An acidic protein surface poses a chemical problem: its carboxylates are well solvated, and a binder must repay the cost of stripping away their water. The target here, a DUF3969 family protein from Gammaproteobacteria, presented a largely helical site where aspartates and glutamates lay among a few nonpolar side chains. The binder was a nanobody. All structures and binding changes described here were computational predictions, not measurements.

Target sequence: MKLCYSIDKEQAEKFIDLFLLGTLFALKKKLISIDEAEGFIFKPKIANLLSQNKFTNELSSLIMDGCELEDYESLLPDKLENRIDELLVNLVNMIKNQSEFGRTVNKNITIE

Starting nanobody: QVQLQESGGGLVQPGGSLRLSCAASGRVNASQLKSWFRQAPGKEREFVAVAAHNPGHDFYADSVQGRFTVSRDDAKNTVYLQMNSLKPEDTAVYYCAIISSVVVGAVFTYWGQGTQVTVSA

Folding the sequences together gives this model.
């Protein structure tokens, strides 16, 4: 059984930004580990896929920064929380630059 | 088999500059060759720098921030460390490293032979 969420590309950037906002905030509040965030979204393969499909460079760059949070945890643990906060600030600015869609989000959701 | 070879070390006066290079041969994932460490006599190896995937997002130990610049050339499997404003405290053997993140939580680091940097008046 799979949850399938499809959304028109015009609105997909904001959808991914909102997913990232939830993921980074969950990291900040220690609700998930960096390992689990990598399981969901912080993968170089995902950043490459988005870049190859004309999503913004800011989006793929943020995902790659997220992939490198494990290096902060290992090498500069005292700076990890500040780095997460920096990514959150960048993401908030990215969302502010996205169009407001109101209630009209062109999506299809299936359970397969 | 992976072989790492550092070069560019030497003797320099305080305030001087050196540029280190580390070339990898063999089976190396370019994304793994991104880091520099150093070891002073009688001390443990310490982190110096990591070249991030995004340009300008590299990160450094506090002791070298603003003085050292890391970079890499993935096409040549080479990582560089530009060291400016060198201090006697920077005297150490410098190593490039492959940092490997593993799914089961063990981190492996492979080291080169090292290159000596000596900063003395």
């Amino acid at each position: 059984m799979k949850l399938c969420y499809s959304i028109d590309k015009e609105q997909a950037e904001k959808f991914i930004d909102l997913f990232l906002l939830g993921t980074l905030f969950a990291l900040k509040k220690k609700l998930i580990s960096i390992d689990e965030a990598e399981g969901f979204i912080f993968k170089p393969k995902i950043a490459n896929l988005l870049s190859q499909n004309k999503f913004t460079n800011e989006l793929s760059s943020l995902i790659m920064d997220g992939c490198e949070l494990e290096d902060y945890e290992s090498l500069l643990p005292d700076k990890l929380e500040n780095r997460i906060d920096e990514l959150l600030v960048n993401l908030v600015n990215m969302i502010k630059n996205q169009s407001e869609f109101g209630r009209t989000v062109n999506k299809n959701i299936t359970i397969e | 088999q992976v072989q790492l070879q550092e070069s560019g070390g030497g003797l320099v006066q305080p305030g001087g500059s050196l540029r280190l290079s580390c070339a990898a041969s063999g089976r190396v994932n370019a994304s793994q060759l991104k880091s520099w460490f150093r070891q002073a006599p009688g001390k443990e190896r310490e982190f110096v720098a990591v070249a991030a995937h995004n340009p300008g997002h590299d990160f450094y130990a506090d002791s070298v921030q603003g003085r050292f610049t890391v970079s890499r050339d993935d096409a040549k499997n080479t990582v560089y460390l530009q060291m400016n404003s060198l201090k006697p405290e920077d005297t150490a053997v410098y190593y490039c490293a492959i940092i490997s993140s593993v799914v089961v939580g063990a981190v492996f680091t492979y080291w080169g032979q090292g290159t000596q940097v000596t900063v003395s008046a």

Residues are numbered sequentially along each chain, without an antibody numbering scheme. The starting nanobody, the first working design, used CDR2 to contact target S61, M64, D65 and E68, and a group of phenylalanines to cover L75 and L76. Binder K34 and D62 formed salt bridges with target D71 and K79, respectively, and binder S101 hydrogen-bonded to E70.

## Variant 1: position 56

Changing G to R at position 56 in CDR2 was predicted to destabilize the complex. The glycine had no steady contact with the target, and the arginine variant could not be placed reliably. Glycine permits unusual backbone angles, which this loop may have needed.

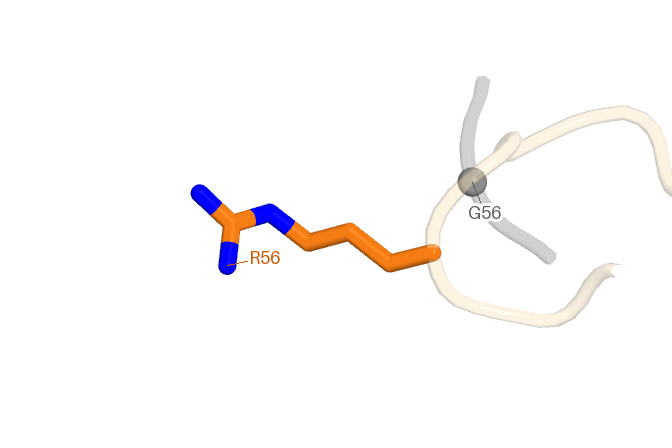
G to R at position 56, with the old side chain gray and the new one orange; target residues, blue in close-ups, are too distant to appear. Dashes in these pictures mark polar contacts in a single prediction; the text follows the consensus of the predictions, so the two can differ.

## Variant 2: position 59

With F to S at position 59, the nanobody was expected to be a weaker binder. This CDR2 phenylalanine had rested against target D71, Y72 and L76. The serine variant had no dependable pose, but a small polar group would plausibly leave that patch uncovered.

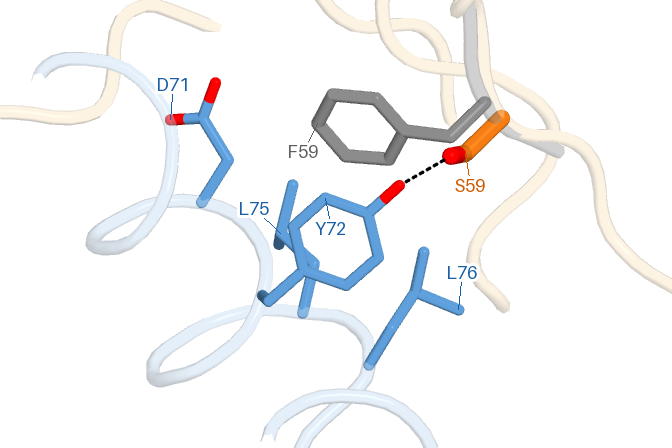
F to S at position 59, beside target D71, Y72, L75 and L76.

## Variant 3: position 59

The edit F to W at position 59 was predicted to destabilize the complex greatly. Again the binding geometry was uncertain. Since both a smaller and a larger residue fared poorly, the surface at target Y72 and L76 probably required a particular shape. The starting design was retained.

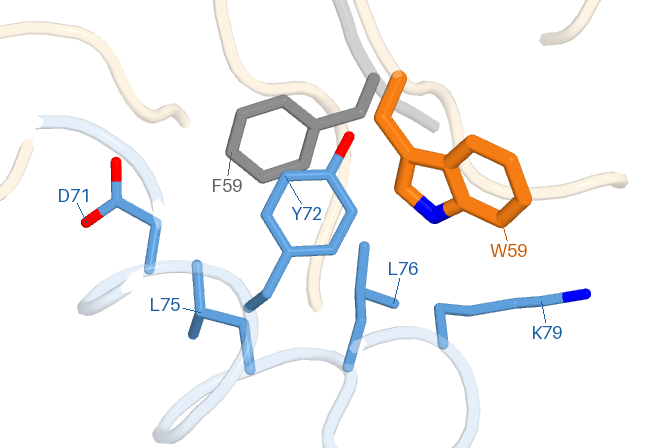
F to W at position 59, near target D71, Y72, L75, L76 and K79.

## Variant 4: position 34

Changing K to Y at position 34 in CDR1 was predicted to stabilize the complex. The lysine's salt bridge with target D71 disappeared, and the tyrosine made no lasting contact. The nanobody shifted, however, bringing its A30 against target P44 and its L33 against E68. The benefit may have come from this new seating. The variant became the working design.

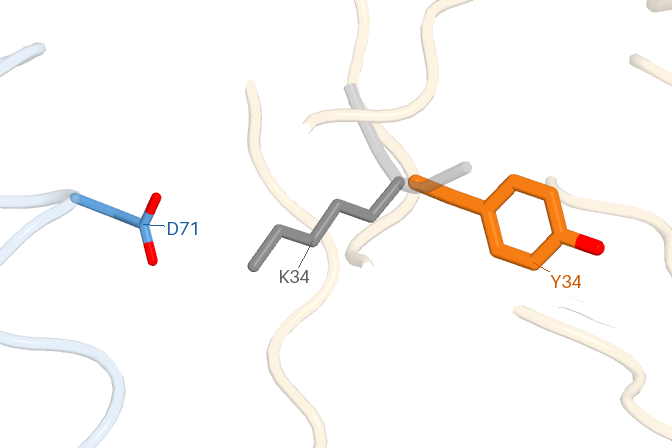
K to Y at position 34, with target D71.

## Variant 5: positions 57 and 101

Combining H to Y at position 57 with S to K at position 101 gave what was expected to be a much weaker binder. Binder H57 had hydrogen-bonded to and lain against target D65, while S101 in CDR3 now only grazed E70. No reliable pose emerged, and neither edit could be blamed individually.

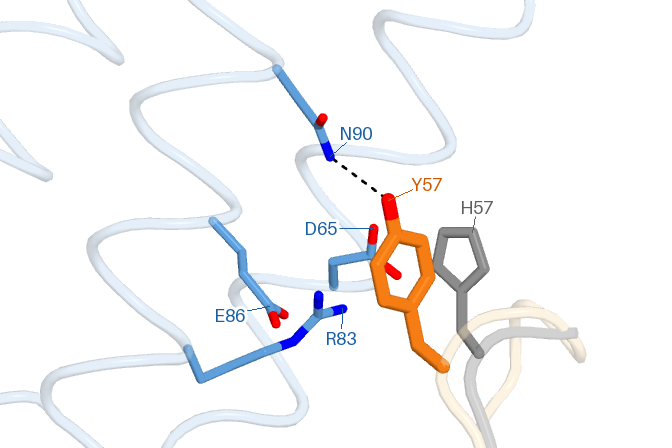
H to Y at position 57, near target D65, R83, E86 and N90.

## Variant 6: position 101

A stronger binder was expected from S to R at position 101. Where serine had scarcely reached target E70, arginine packed against it and formed salt bridges with E70 and D71. Its long chain and broad, positively charged guanidinium group suited neighboring carboxylates. The edit was carried forward.

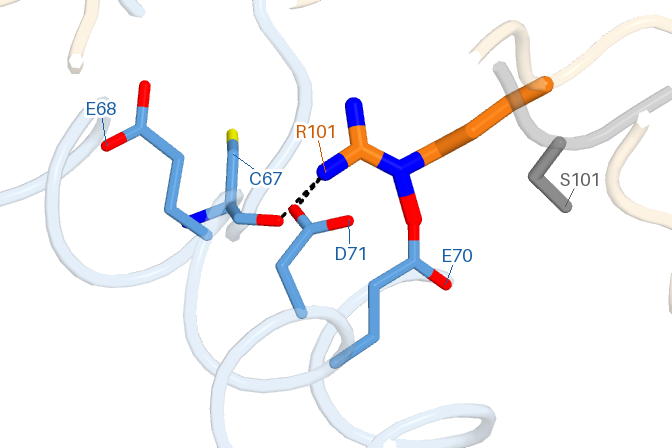
S to R at position 101, among target C67, E68, E70 and D71.

## Variant 7: positions 102 and 103

Together, V to R at position 102 and V to Y at position 103 were predicted to stabilize the complex. Neither CDR3 valine had engaged the target steadily. R102 formed salt bridges with target D35 and E73, packed against E70 and made a backbone hydrogen bond to it. Y103 settled on target P44, an apt pairing of aromatic and proline rings. Binder A30 lost its packing on P44, and R101 its packing on E70. Both edits joined the working design, their separate contributions unresolved.

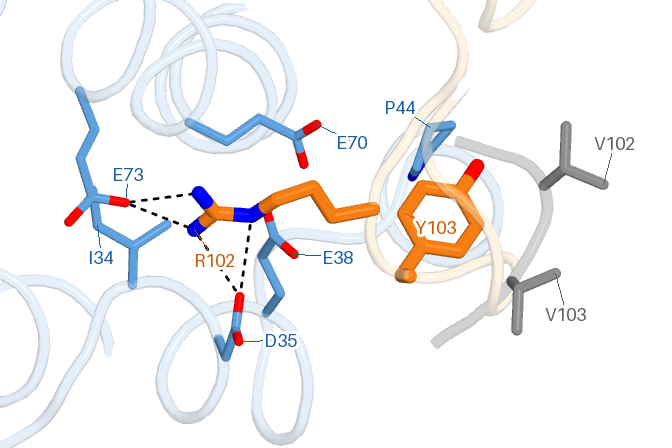
V to R at position 102 and V to Y at position 103, with the old binder overlaid on the new pose near target D35, P44, E70 and E73.

## Variant 8: position 54

A large destabilization was predicted for N to R at position 54. This CDR2 asparagine had hydrogen-bonded to target D65 and the backbone of S61. Arginine kept the bond to S61, packed against M64 and D65, and formed salt bridges with D65 and E68. Yet binder H53 lost its hold on target M64 and E68, and L33 also left E68. The longer side chain apparently displaced contacts worth more than those it added.

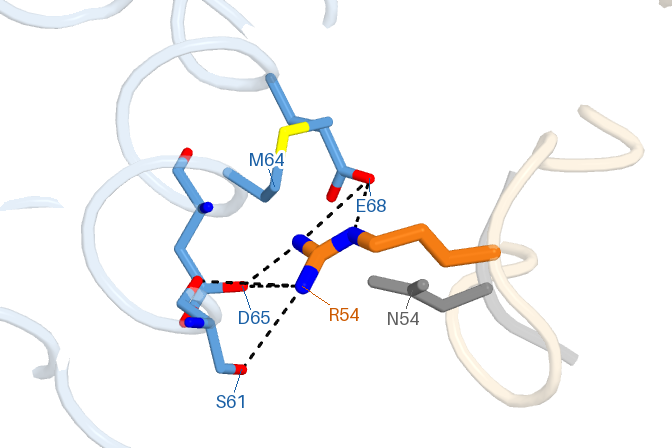
N to R at position 54, with the old binder overlaid on the new pose beside target S61, M64, D65 and E68.

## Variant 9: position 101

The variant with R to I at position 101 was expected to be a far weaker binder. Isoleucine packed against target C67 but could not replace the salt bridges to E70 and D71, and binder R102 also lost its pairing with E73. Nonpolar contact seemed a poor substitute for charge here.

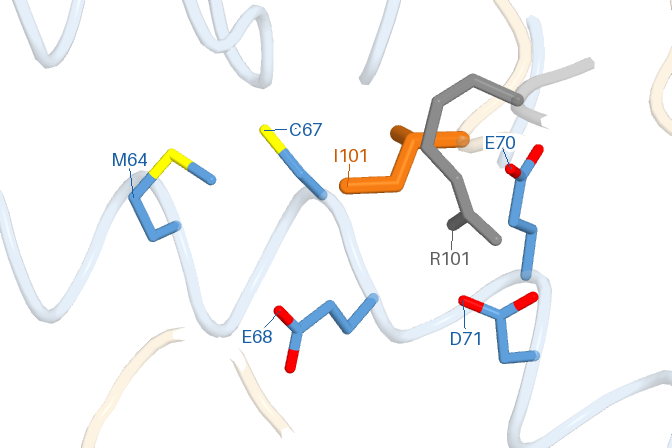
R to I at position 101, near target M64, C67, E68, E70 and D71.

## Variant 10: positions 33 and 100

Pairing L to R at position 33 with S to T at position 100 was predicted to destabilize the complex. R33 kept leucine's packing on target E68 and added salt bridges to E70 and D71, while binder R101 lost those same partners and replaced Y103 against P44. Threonine, like serine, only brushed E70. The arginines may have competed for the same carboxylates, although neither edit was tested alone.

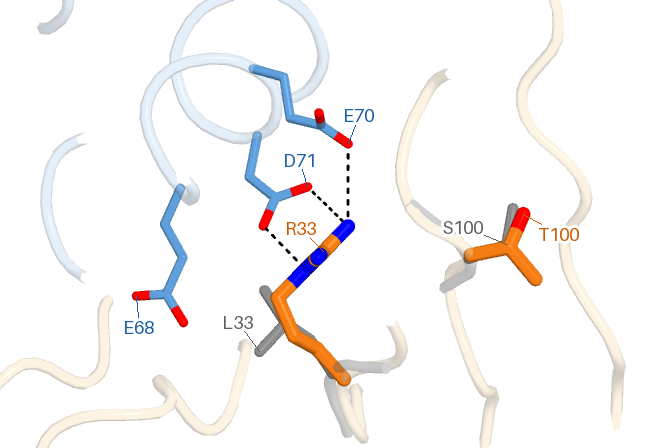
L to R at position 33 and S to T at position 100, with target E68, E70 and D71.

## Variant 11: position 57

Changing H to S at position 57 left the predicted stability essentially unchanged. Serine preserved the hydrogen bond to target D65, suggesting that this bond did not require a ring. The working design kept histidine.

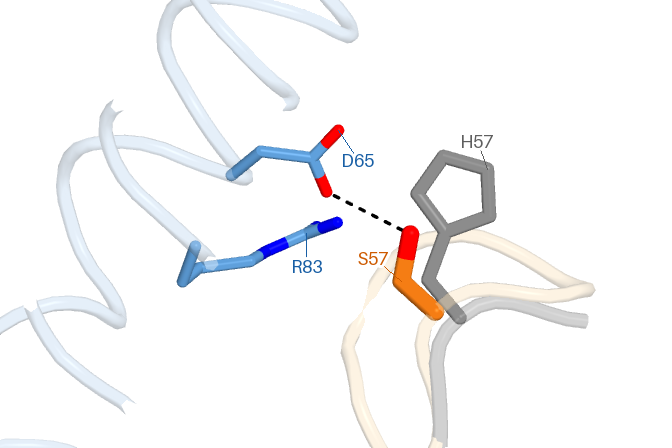
H to S at position 57, near target D65 and R83.

## Variant 12: position 53

The edit H to P at position 53 was predicted to destabilize the complex severely. Histidine had packed against target M64 and made a backbone hydrogen bond to E68; proline kept neither. Binder L33, F37 and N54 also lost contacts, though H57 and F59 gained some. Proline lacks an amide hydrogen and restricts the backbone, so it may have distorted CDR2.

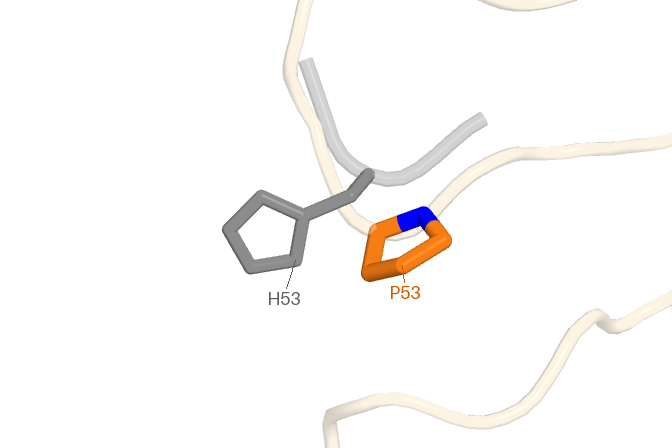
H to P at position 53, with the old binder overlaid on the new pose and no target residue near enough to draw.

## Variant 13: positions 50 and 103

A weaker binder was expected from V to F at position 50 with Y to A at position 103. Valine had only skimmed target L75, whereas phenylalanine packed against E68, D71 and L75. Alanine gave up tyrosine's contact with P44, and binder R102 lost its contacts with target D35 and E70. Added packing in CDR2 apparently failed to offset a loosened CDR3, for which either edit could have been responsible.

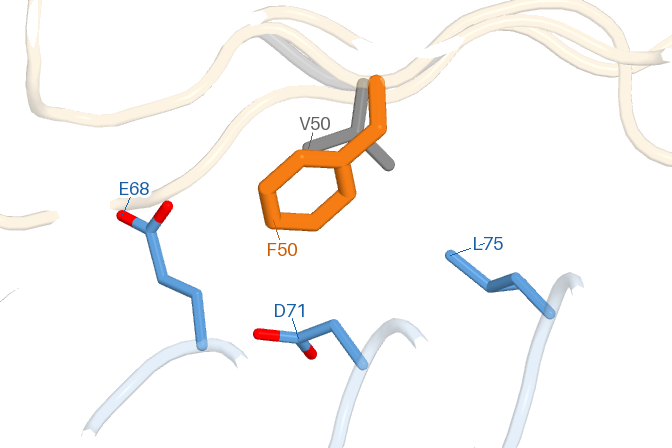
V to F at position 50, against target E68, D71 and L75.

## Variant 14: positions 31 and 52

Introducing S to P at position 31 and A to G at position 52 was predicted to destabilize the complex greatly. Binder S31 had lain against target P44, and A52 had lightly touched E68. The variant's pose was too uncertain to explain the loss, though both edits could alter loop conformation.

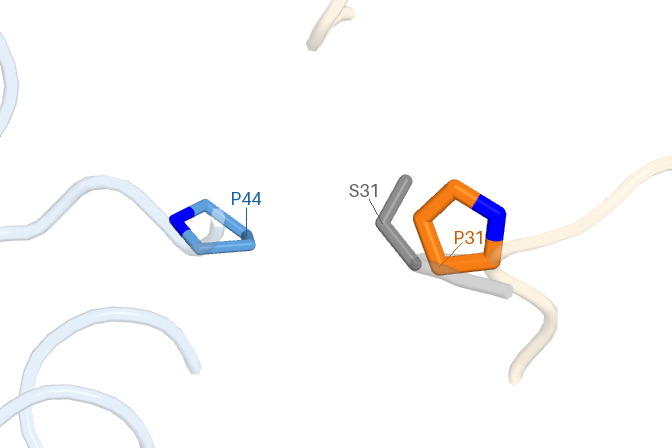
S to P at position 31, beside target P44.

## Variant 15: position 59

With F to H at position 59, the nanobody was expected to be a much weaker binder. It could not be positioned with confidence. Histidine is aromatic but smaller and more polar, so target Y72 and L76 seemed to need both the size and the nonpolar character of phenylalanine.

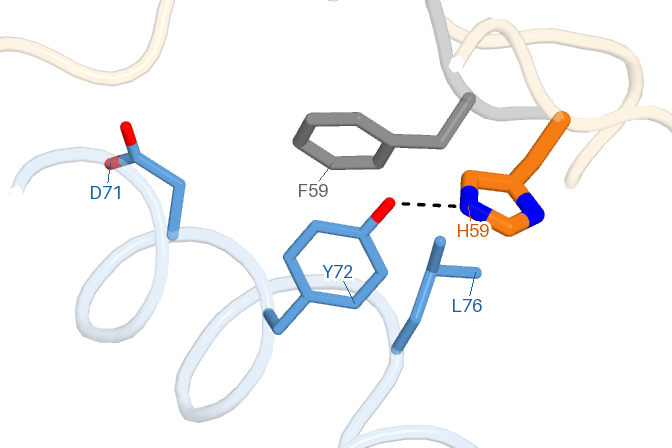
F to H at position 59, with target D71, Y72 and L76.

## Variant 16: positions 50 and 102

The combination of V to A at position 50 and R to N at position 102 was predicted to destabilize the complex sharply. Neither new residue contacted the target steadily. Short, neutral asparagine lost arginine's interactions with D35, E70 and E73, and binder N54 came away from target S61. The missing salt bridges were a plausible cause, but the alanine could have contributed.

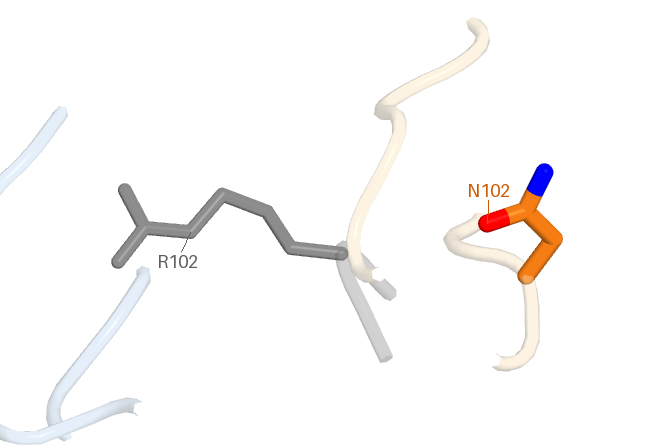
R to N at position 102, with the old binder overlaid on the new pose and no target residue within drawing range.

## Variant 17: position 53

A far weaker binder was expected from H to N at position 53. No trustworthy pose was obtained. Asparagine, unlike proline, retains the amide hydrogen, so the poor showing of both suggested that histidine's ring against target M64 mattered in itself.

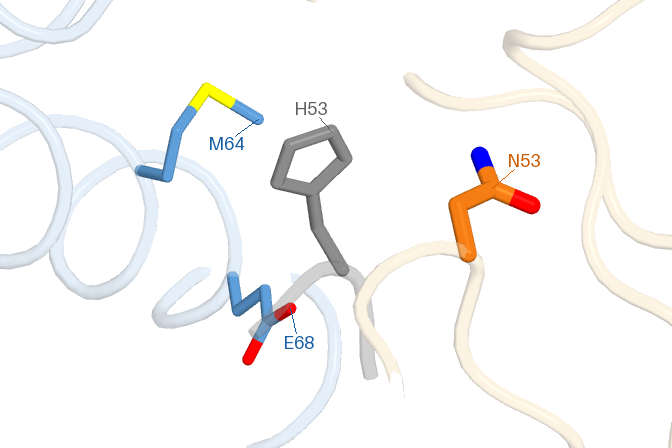
H to N at position 53, near target M64 and E68.

## Variant 18: positions 31 and 102

Changing S to L at position 31 and R to K at position 102 was predicted to destabilize the complex. Leucine, like serine, rested on target P44. Lysine kept the salt bridge to D35 and the packing on E70, but lost the bridge to E73 and the backbone hydrogen bond. Binder R101 also switched from target E70 to E68. Lysine's compact charged tip may have spanned the site less well, though its effect was not isolated.

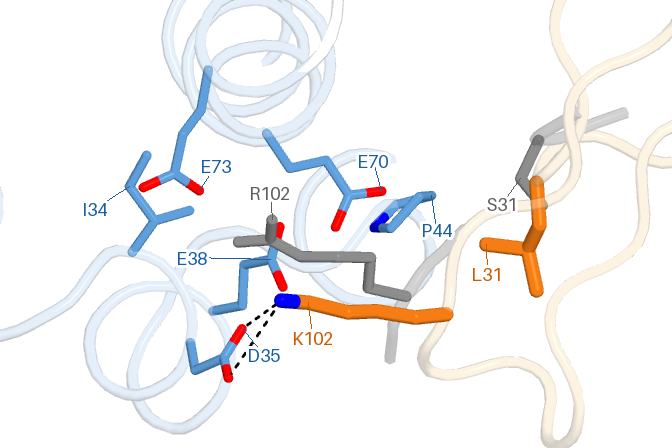
R to K at position 102 and S to L at position 31, near target D35, P44, E70 and E73.

## Variant 19: positions 52 and 57

Together, A to R at position 52 and H to P at position 57 were predicted to destabilize the complex greatly. Arginine turned a marginal contact with target E68 into salt bridges with E68 and D71, while proline lost the hydrogen bond to D65. Binder L33, F37 and H53 lost packing, though V50, F59 and R101 gained some. Either edit may have unseated CDR2.

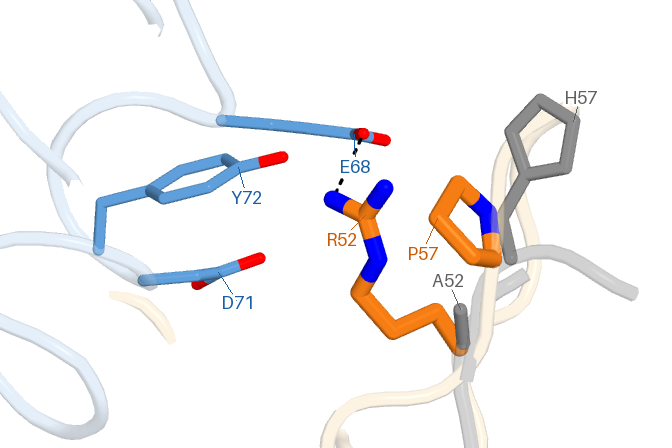
A to R at position 52 and H to P at position 57, with the old binder overlaid on the new pose near target E68, D71 and Y72.

## The final design

Variant 7 was the best design overall, carrying Y34, R101, R102 and Y103. Its interface was modelled with confidence, and it was expected to be a much stronger binder than the starting nanobody.

Final sequence: QVQLQESGGGLVQPGGSLRLSCAASGRVNASQLYSWFRQAPGKEREFVAVAAHNPGHDFYADSVQGRFTVSRDDAKNTVYLQMNSLKPEDTAVYYCAIISRRYVGAVFTYWGQGTQVTVSA

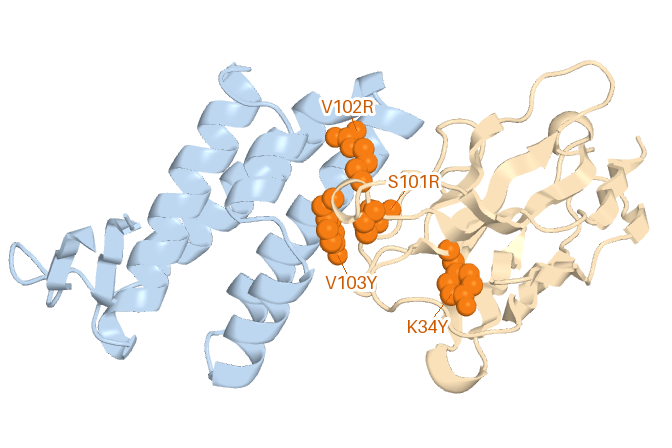
The final complex, with the target pale blue, the binder pale orange and side chains that differ from the start as orange spheres.

The predictions favored arginines in CDR3, with binder position 101 facing target E70 and D71 and position 102 spanning D35 and E73. Tyrosine at 103 covered target P44, although its own contribution was never isolated. Tyrosine was preferred to lysine at 34, apparently through its effect on the pose.

In CDR2, the predictions favored glycine at 56, histidine at 53 against target M64, a short polar residue at 54 and a hydrogen-bonding group at 57 facing D65. Binder F59 on target Y72 and L76 tolerated none of the replacements tried. The untested framework residues F37 and F47 covered target L75, and D62 paired with K79.

Prolines in the contacting loops and loss of the CDR3 arginines were disfavored, as were variants with arginine at 33, 52, 54 or 56. On this acidic surface, added positive charge was predicted to help only where it reached carboxylates while leaving the neighboring contacts largely intact.